# A nanobody against a Bacteroidales heavy-metal-associated domain

The target was a heavy-metal-associated domain-containing protein from Bacteroidales, and the sequence used may represent just one domain of it.

Target sequence: MKTVNLKVKNMKCMGCVNSIQNSLTGMNGINDVKIDLTNQTVTLTYESDNALEDVFSKLKDIGYPAEKL

The site comprised a helical patch (M14, G15, V17 and N18), the loop just before it (K12 and C13), and a nearby strand (K34, I35 and D36) running into another loop (L37, T38 and N39). The binder was a nanobody of 124 residues, numbered here sequentially along the chain rather than by an antibody convention.

Starting nanobody: QVQLQESGGGLVQAGESLRLSCAASGGTLSIYSMGWFRQAPGKEREFVASITVDGSTTYAMDFVKGRFTISRDNSKNTLYLQMNSLKPEDTAVYYCAALVRVRDGSSIYTRFYWGQGTQVTVSS

Modelled complex:
Amino acid sequence: MKTVNLKVKNMKCMGCVNSIQNSLTGMNGINDVKIDLTNQTVTLTYESDNALEDVFSKLKDIGYPAEKL
Amino acid sequence: QVQLQESGGGLVQAGESLRLSCAASGGTLSIYSMGWFRQAPGKEREFVASITVDGSTTYAMDFVKGRFTISRDNSKNTLYLQMNSLKPEDTAVYYCAALVRVRDGSSIYTRFYWGQGTQVTVSS
């Protein structure tokens, strides 16, 4: 299990938090999703590099492109 | 733990207004970003509007803009949603939400606290 911190610059309100959390929760190989709206960060654990790539693709698709910190 | 209770829902005709209230117990709303979500039968819960801790900034979805106004009264520990020009499409259970920043060791993250919901039914 690896941990990553992501920056999501266009996450601005609780609506954004809800969308991101619902989209990432339950993704195969993704665990322990934690969001900090104040710092605009998403922290998660992932089982494989492919699972992490799926996170980046999902976030882009729902309008919340992320950068690895 | 803060507990949230909505009130003010009911049955109204299209074009009418309602004001929803959300009262807090076990904590104060003044330290939370607050918001409203709604869930129509068979649909996912959707964001409606939110307001920052200090009340300086509000966010609202386009489908309610100009019709719904979110506000807070920290002296009464209460969040409001003024809903004007109601449409049958607004029929849903409306949920109050608080966004809480929690510390778990060195980790800081955001958690939702949800109310019980209040039914709003708008007939044509």

All structures and binding changes described here came from computational prediction, with nothing measured at the bench.

In the starting model, the nanobody's framework residues F37 and F47, S50 and Y59 in CDR2, and L99 and F112 in CDR3 covered the target's helical patch and adjoining loops. Binder R101, Y109 and T110, also in CDR3, met the strand. Each mutant was built on the current lead and compared with it, beginning with this design.

## The helical patch and the strand beside it

The replacement A97L, at the base of CDR3, ranked far worse than the starting design. Alanine had only grazed target M14, and with leucine the complex could not be placed with confidence. There were therefore no reliable new contacts to inspect, but a plausible inference was that the space beside M14 could not hold a branched side chain.

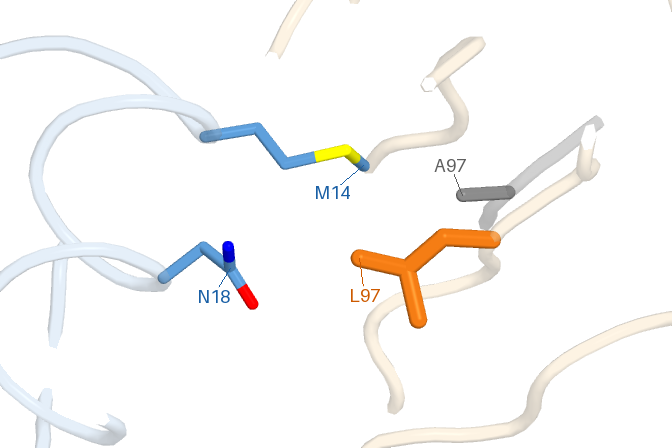
A97L beside target M14 and N18, with the old side chain in gray, the new one in orange and target residues in blue. These views use one predicted model apiece and draw its polar contacts as dashes; the description keeps to bonds found in a majority of the models.

With F112Y in CDR3, predicted binding was much weaker. The phenylalanine had rested against target M14, V17 and N18, whereas the tyrosine mutant had no dependable binding arrangement. Tyrosine adds only a hydroxyl, which suggested that this spot on the helix lacked either the room or a hydrogen-bonding partner for it.

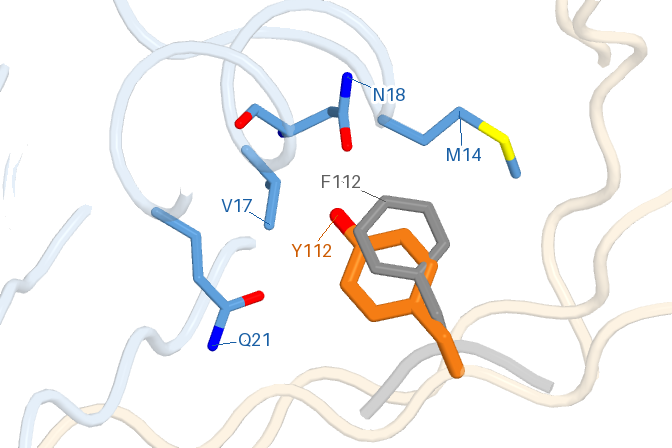
F112Y laid onto the earlier design's pose, with target M14, V17, N18 and Q21.

T110R, also in CDR3, ranked far worse. Threonine had formed a backbone-to-backbone hydrogen bond with target I35, along with further hydrogen bonds to the main chain at I35 and L37. Arginine kept the backbone pairing but lost the others, instead lying against target D36 and hydrogen bonding to T38. Its long side chain probably carried the polar group past the backbone atoms that a short one could reach.

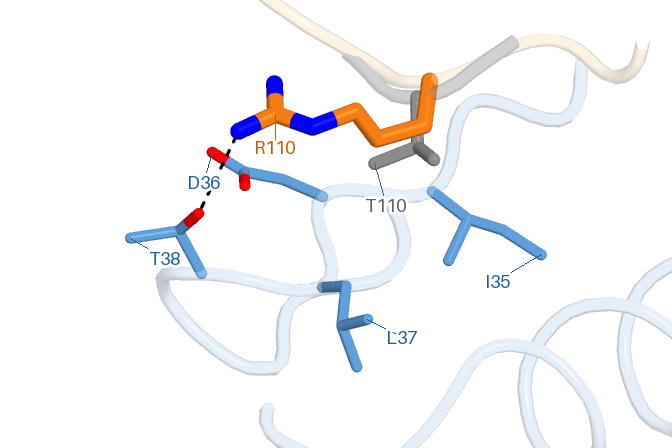
T110R with target I35, D36, L37 and T38.

Combining Y59W in CDR2 with F112Q in CDR3 made predicted binding much weaker. Binder Y59 had leaned on target C13 and F112 on the helix, but the double mutant gave no trustworthy pose. Exchanging a nonpolar ring for an amide may have left M14 and V17 poorly covered, although the bulkier tryptophan could also have contributed. The two effects could not be separated.

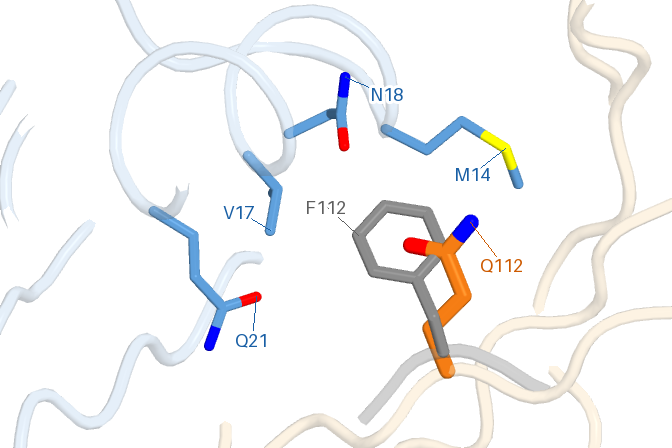
F112Q laid onto the earlier design's pose, with target M14, V17, N18 and Q21.

The A97F mutant ranked far worse too. In place of alanine's light touch on target M14, phenylalanine left the docking uncertain, as leucine had. An aliphatic and an aromatic side chain behaving alike pointed to size as the likely constraint. The starting design remained the current lead.

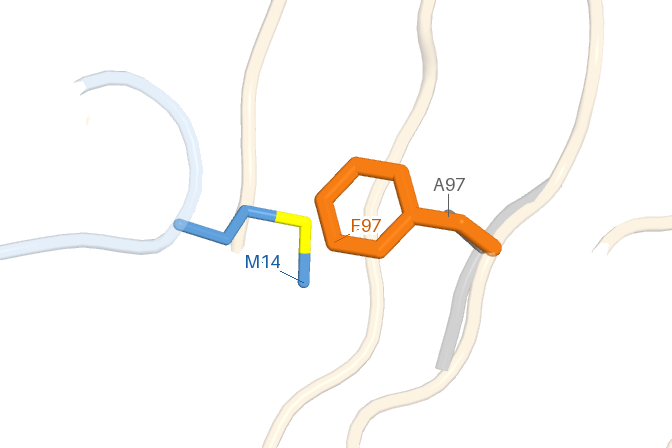
A97F laid onto the earlier design's pose, with target M14.

## CDR1 and the surface between M14 and T38

Y32Q in CDR1 ranked better and became the current lead. Tyrosine had made no consistent contact with the target, while glutamine hydrogen bonded to target T38. A flexible amide can both donate and accept hydrogen bonds, and it appeared to suit this polar loop residue better than a rigid ring did.

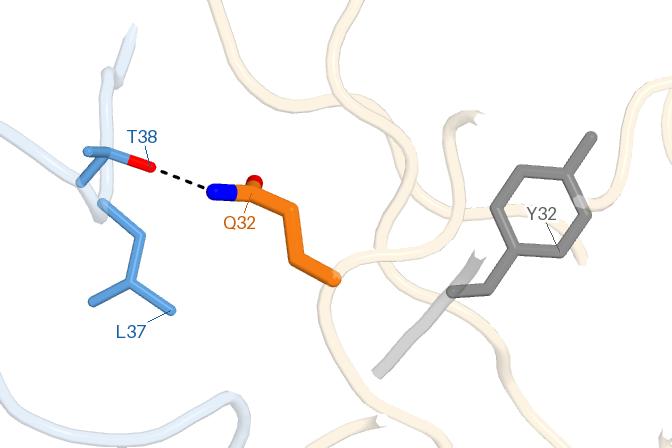
Y32Q with target L37 and T38.

Predicted binding became much weaker when L99Y was introduced into CDR3. In the current lead, leucine touched target M14 and V17. Tyrosine kept these contacts and reached target L37 as well, but binder T110 lost its hydrogen bond to the L37 backbone. The larger ring may have wedged the neighbouring surfaces apart, so that touching more of the target came at the expense of fit.

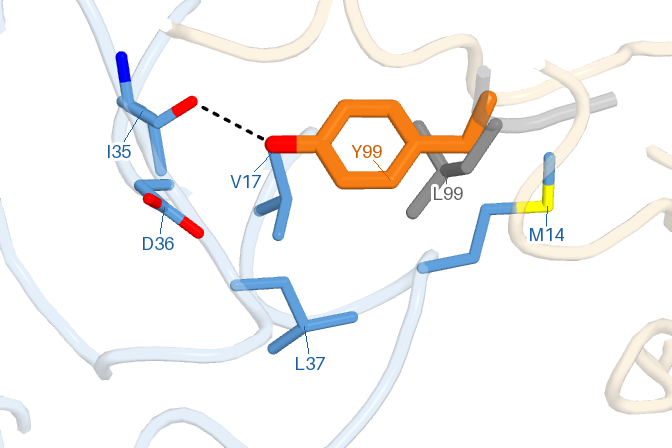
L99Y with target M14, V17, I35, D36 and L37.

S33E in CDR1 together with I108R in CDR3 ranked better, and both were carried forward. Serine had scarcely reached target M14, whereas glutamate lay against C13 and M14 and hydrogen bonded to the M14 backbone. Backbone NH groups at the start of a helix are often unpaired, making them natural partners for a carboxylate. Position 108 only brushed target D36 with either side chain, and binder R101 lost its contact with T38. The new contacts made glutamate the likelier contributor, but neither replacement was tested alone.

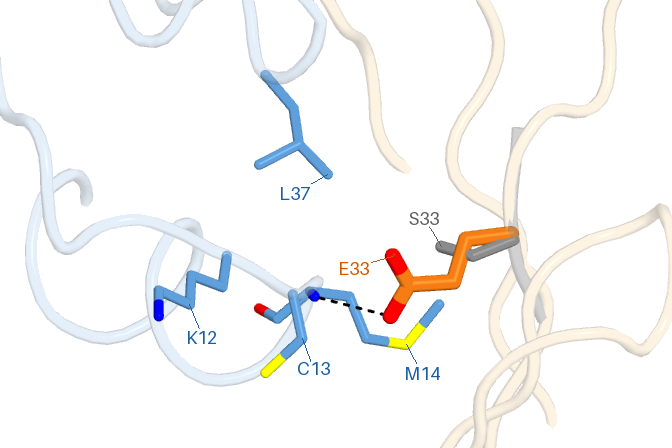
S33E with target K12, C13, M14 and L37.

M34E, the next position along CDR1, left the ranking about the same and was not kept. Both methionine and glutamate were only marginally in contact with target M14. This position usually points into a nanobody's core, so a neutral interface prediction said little about whether the fold would tolerate a charge there.

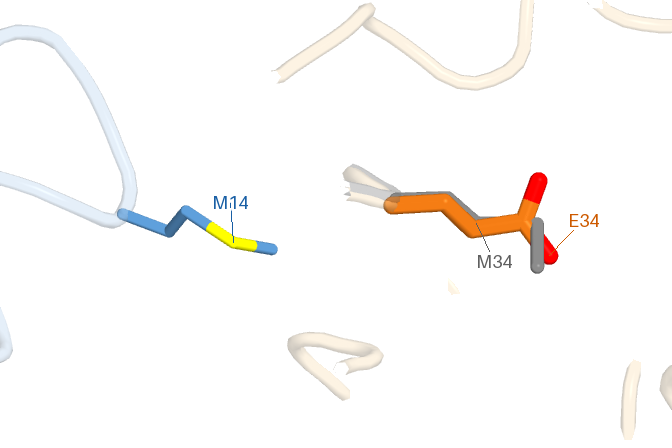
M34E with target M14.

For L99F, the result was much weaker predicted binding. Like tyrosine, phenylalanine added target L37 to leucine's contacts with M14 and V17, and this time binder A97 lost the contact it had by then established with M14. Since phenylalanine has no hydroxyl, the bulk or flat shape of the ring was the more likely difficulty in both mutants.

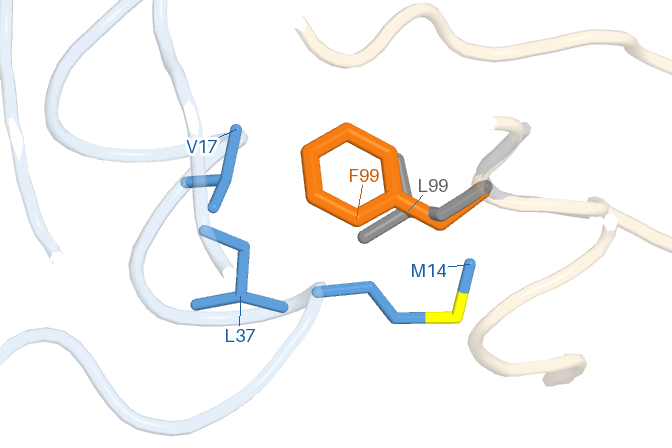
L99F with target M14, V17 and L37.

## The strand edge and the start of the helix

The CDR3 replacement T110N ranked better, giving a new current lead. Asparagine preserved the backbone pairing with target I35 and the hydrogen bond to the L37 backbone, though it gave up threonine's additional bond to I35. Nearby, binder L99 gained contact with target L37, and binder R101 recovered both its salt bridge with D36 and its contact with T38. The benefit thus seemed to come from better seating of the loop as a whole. Threonine and asparagine, both short and polar, shared the bond to L37 that arginine had lacked.

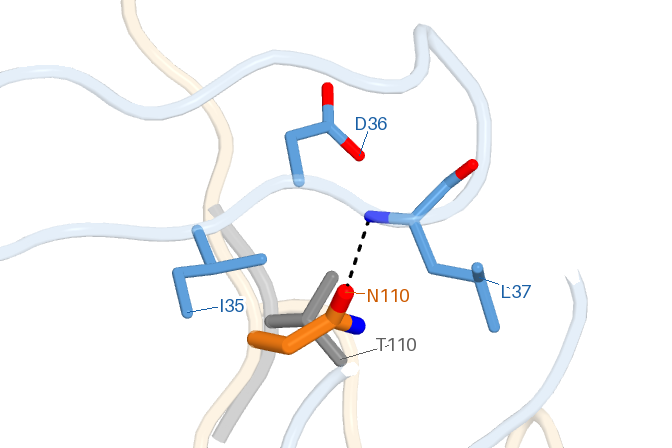
T110N with target I35, D36 and L37.

E33R in CDR1 gave weaker predicted binding. Arginine still touched target M14 and reached L37, but glutamate's contact with C13 and its hydrogen bond to the M14 backbone disappeared. Binder F47 also lost contact with M14. Arginine cannot accept a hydrogen bond through its side chain, so the result supported the idea that the start of the helix favored an acceptor. E33 was retained.

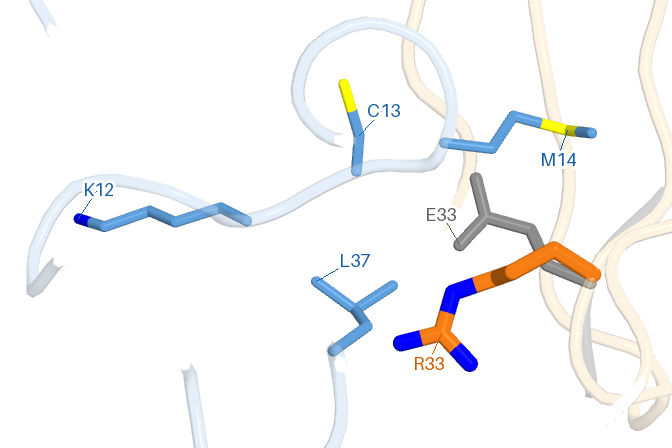
E33R with target K12, C13, M14 and L37.

The ranking hardly moved with R101L in CDR3. Arginine had formed a salt bridge with target D36 and rested on T38, while leucine had no lasting target contact. In this mutant, however, binder R108 moved against D36 and took over the salt bridge. That exchange probably masked the loss, so the result did not show that a positive charge near D36 was dispensable. The current lead kept R101.

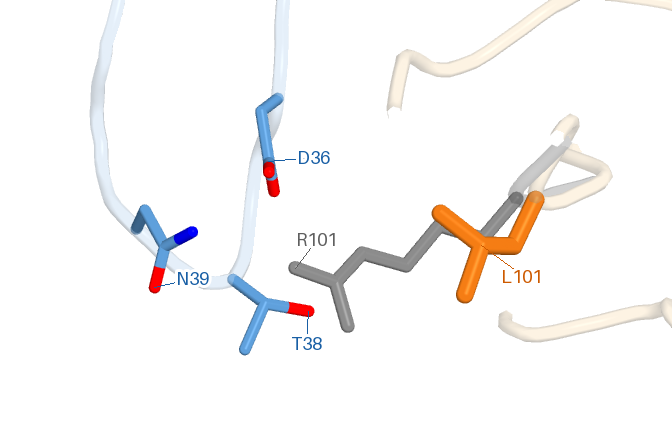
R101L with target D36, T38 and N39.

## The flanks of the site and the neighbours of M14

A mutant carrying both Q32A in CDR1 and Y59G in CDR2 ranked worse. Glutamine had hydrogen bonded to target T38, while tyrosine had lain against K12 and C13 and hydrogen bonded to the K12 backbone. Neither small residue maintained a target contact, and binder R101 also let go of D36 and T38. Support was lost on both flanks at once, so the decline could not be assigned to either replacement.

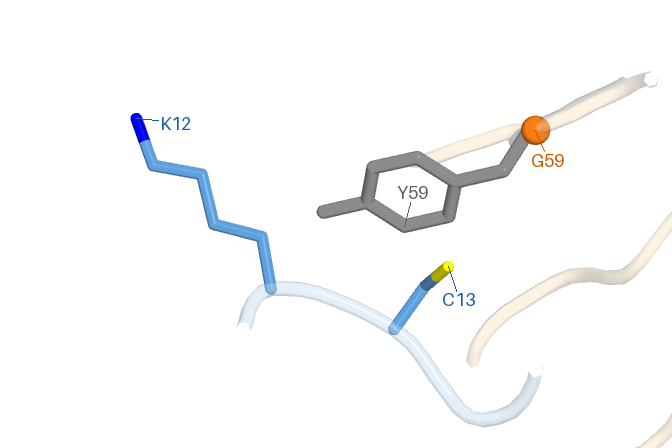
Y59G with target K12 and C13.

Y109W in CDR3 left predicted binding essentially unchanged and was not adopted. Tyrosine and tryptophan both rested on target K34. Either ring could presumably cover the lysine's hydrocarbon stem, and the larger one found no additional partner.

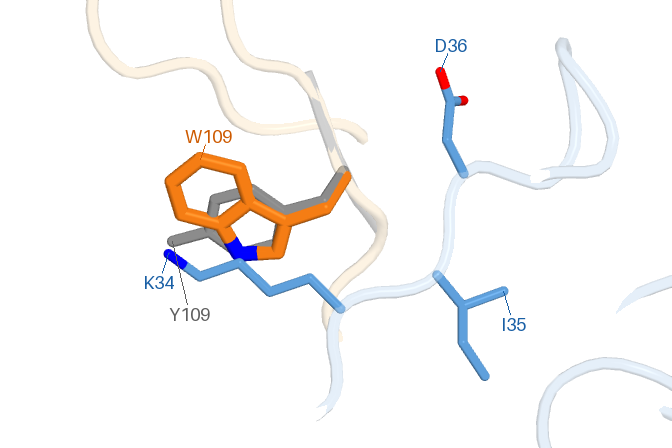
Y109W with target K34, I35 and D36.

With S50T in CDR2, the design ranked about level with the current lead, which kept its serine. Threonine added target C13 to serine's contact with M14, but binder Y59 lost its hold on K12 and C13, including the backbone hydrogen bond. The extra methyl group seemed to trade one set of contacts for another.

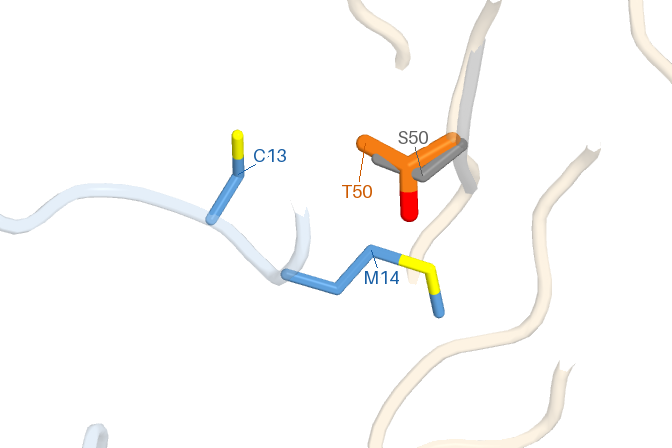
S50T with target C13 and M14.

A98Y in CDR3 brought no appreciable change in predicted binding and was not carried forward. Both side chains had only a glancing contact with target M14, although binder Q32 gained a contact with L37. Neighbouring residues in a strand point in opposite directions, which may explain why a ring was tolerated here but not at 97 or 99.

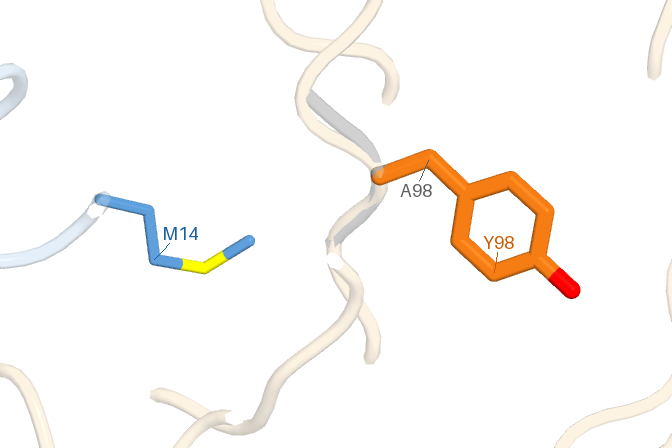
A98Y with target M14.

## The resulting complex

The best design overall was the lead established by T110N, carrying Y32Q, S33E, I108R and T110N. It ranked far better than the starting nanobody, and its interface was predicted with confidence.

Final nanobody: QVQLQESGGGLVQAGESLRLSCAASGGTLSIQEMGWFRQAPGKEREFVASITVDGSTTYAMDFVKGRFTISRDNSKNTLYLQMNSLKPEDTAVYYCAALVRVRDGSSRYNRFYWGQGTQVTVSS

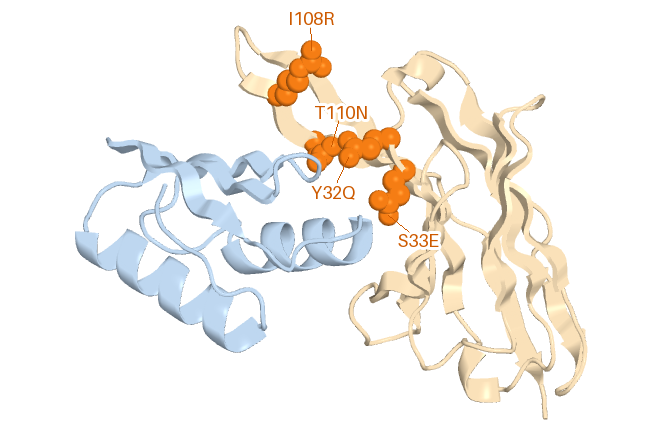
The whole final complex, with the target in pale blue, the binder in pale orange and side chains that differ from the start as orange spheres.

## What this target wants from a binder

The predictions favored a close, largely nonpolar enclosure around target M14, formed by binder F37, F47, S50, A97, L99 and F112. Within it, they preferred a small side chain at 97, leucine over a ring at 99, and phenylalanine at 112 against M14, V17 and N18. The framework phenylalanines were never varied, so their role rested on modelled contacts alone.

Around that centre, the predictions favored polar groups matched to the target's backbone and loops. These were glutamate at binder 33 for the start of the helix, glutamine at 32 for target T38, and a short polar residue at 110, best of all asparagine, alongside I35 and L37. An arginine within reach of target D36 and aromatic side chains at binder 59 and 109, against K12–C13 and K34 respectively, completed the modelled interface, though their individual importance was less certain.

The changes to avoid, by these predictions, were added bulk at binder 97 or 99, a hydroxyl on the ring at 112, arginine at 33 or 110, and trimming 32 and 59 together. Replacements at 34, 50, 98, 101 and 109 offered no clear gain. Reaching an extra target residue was a poor guide on its own, because several mutants did so while a neighbour lost its contact.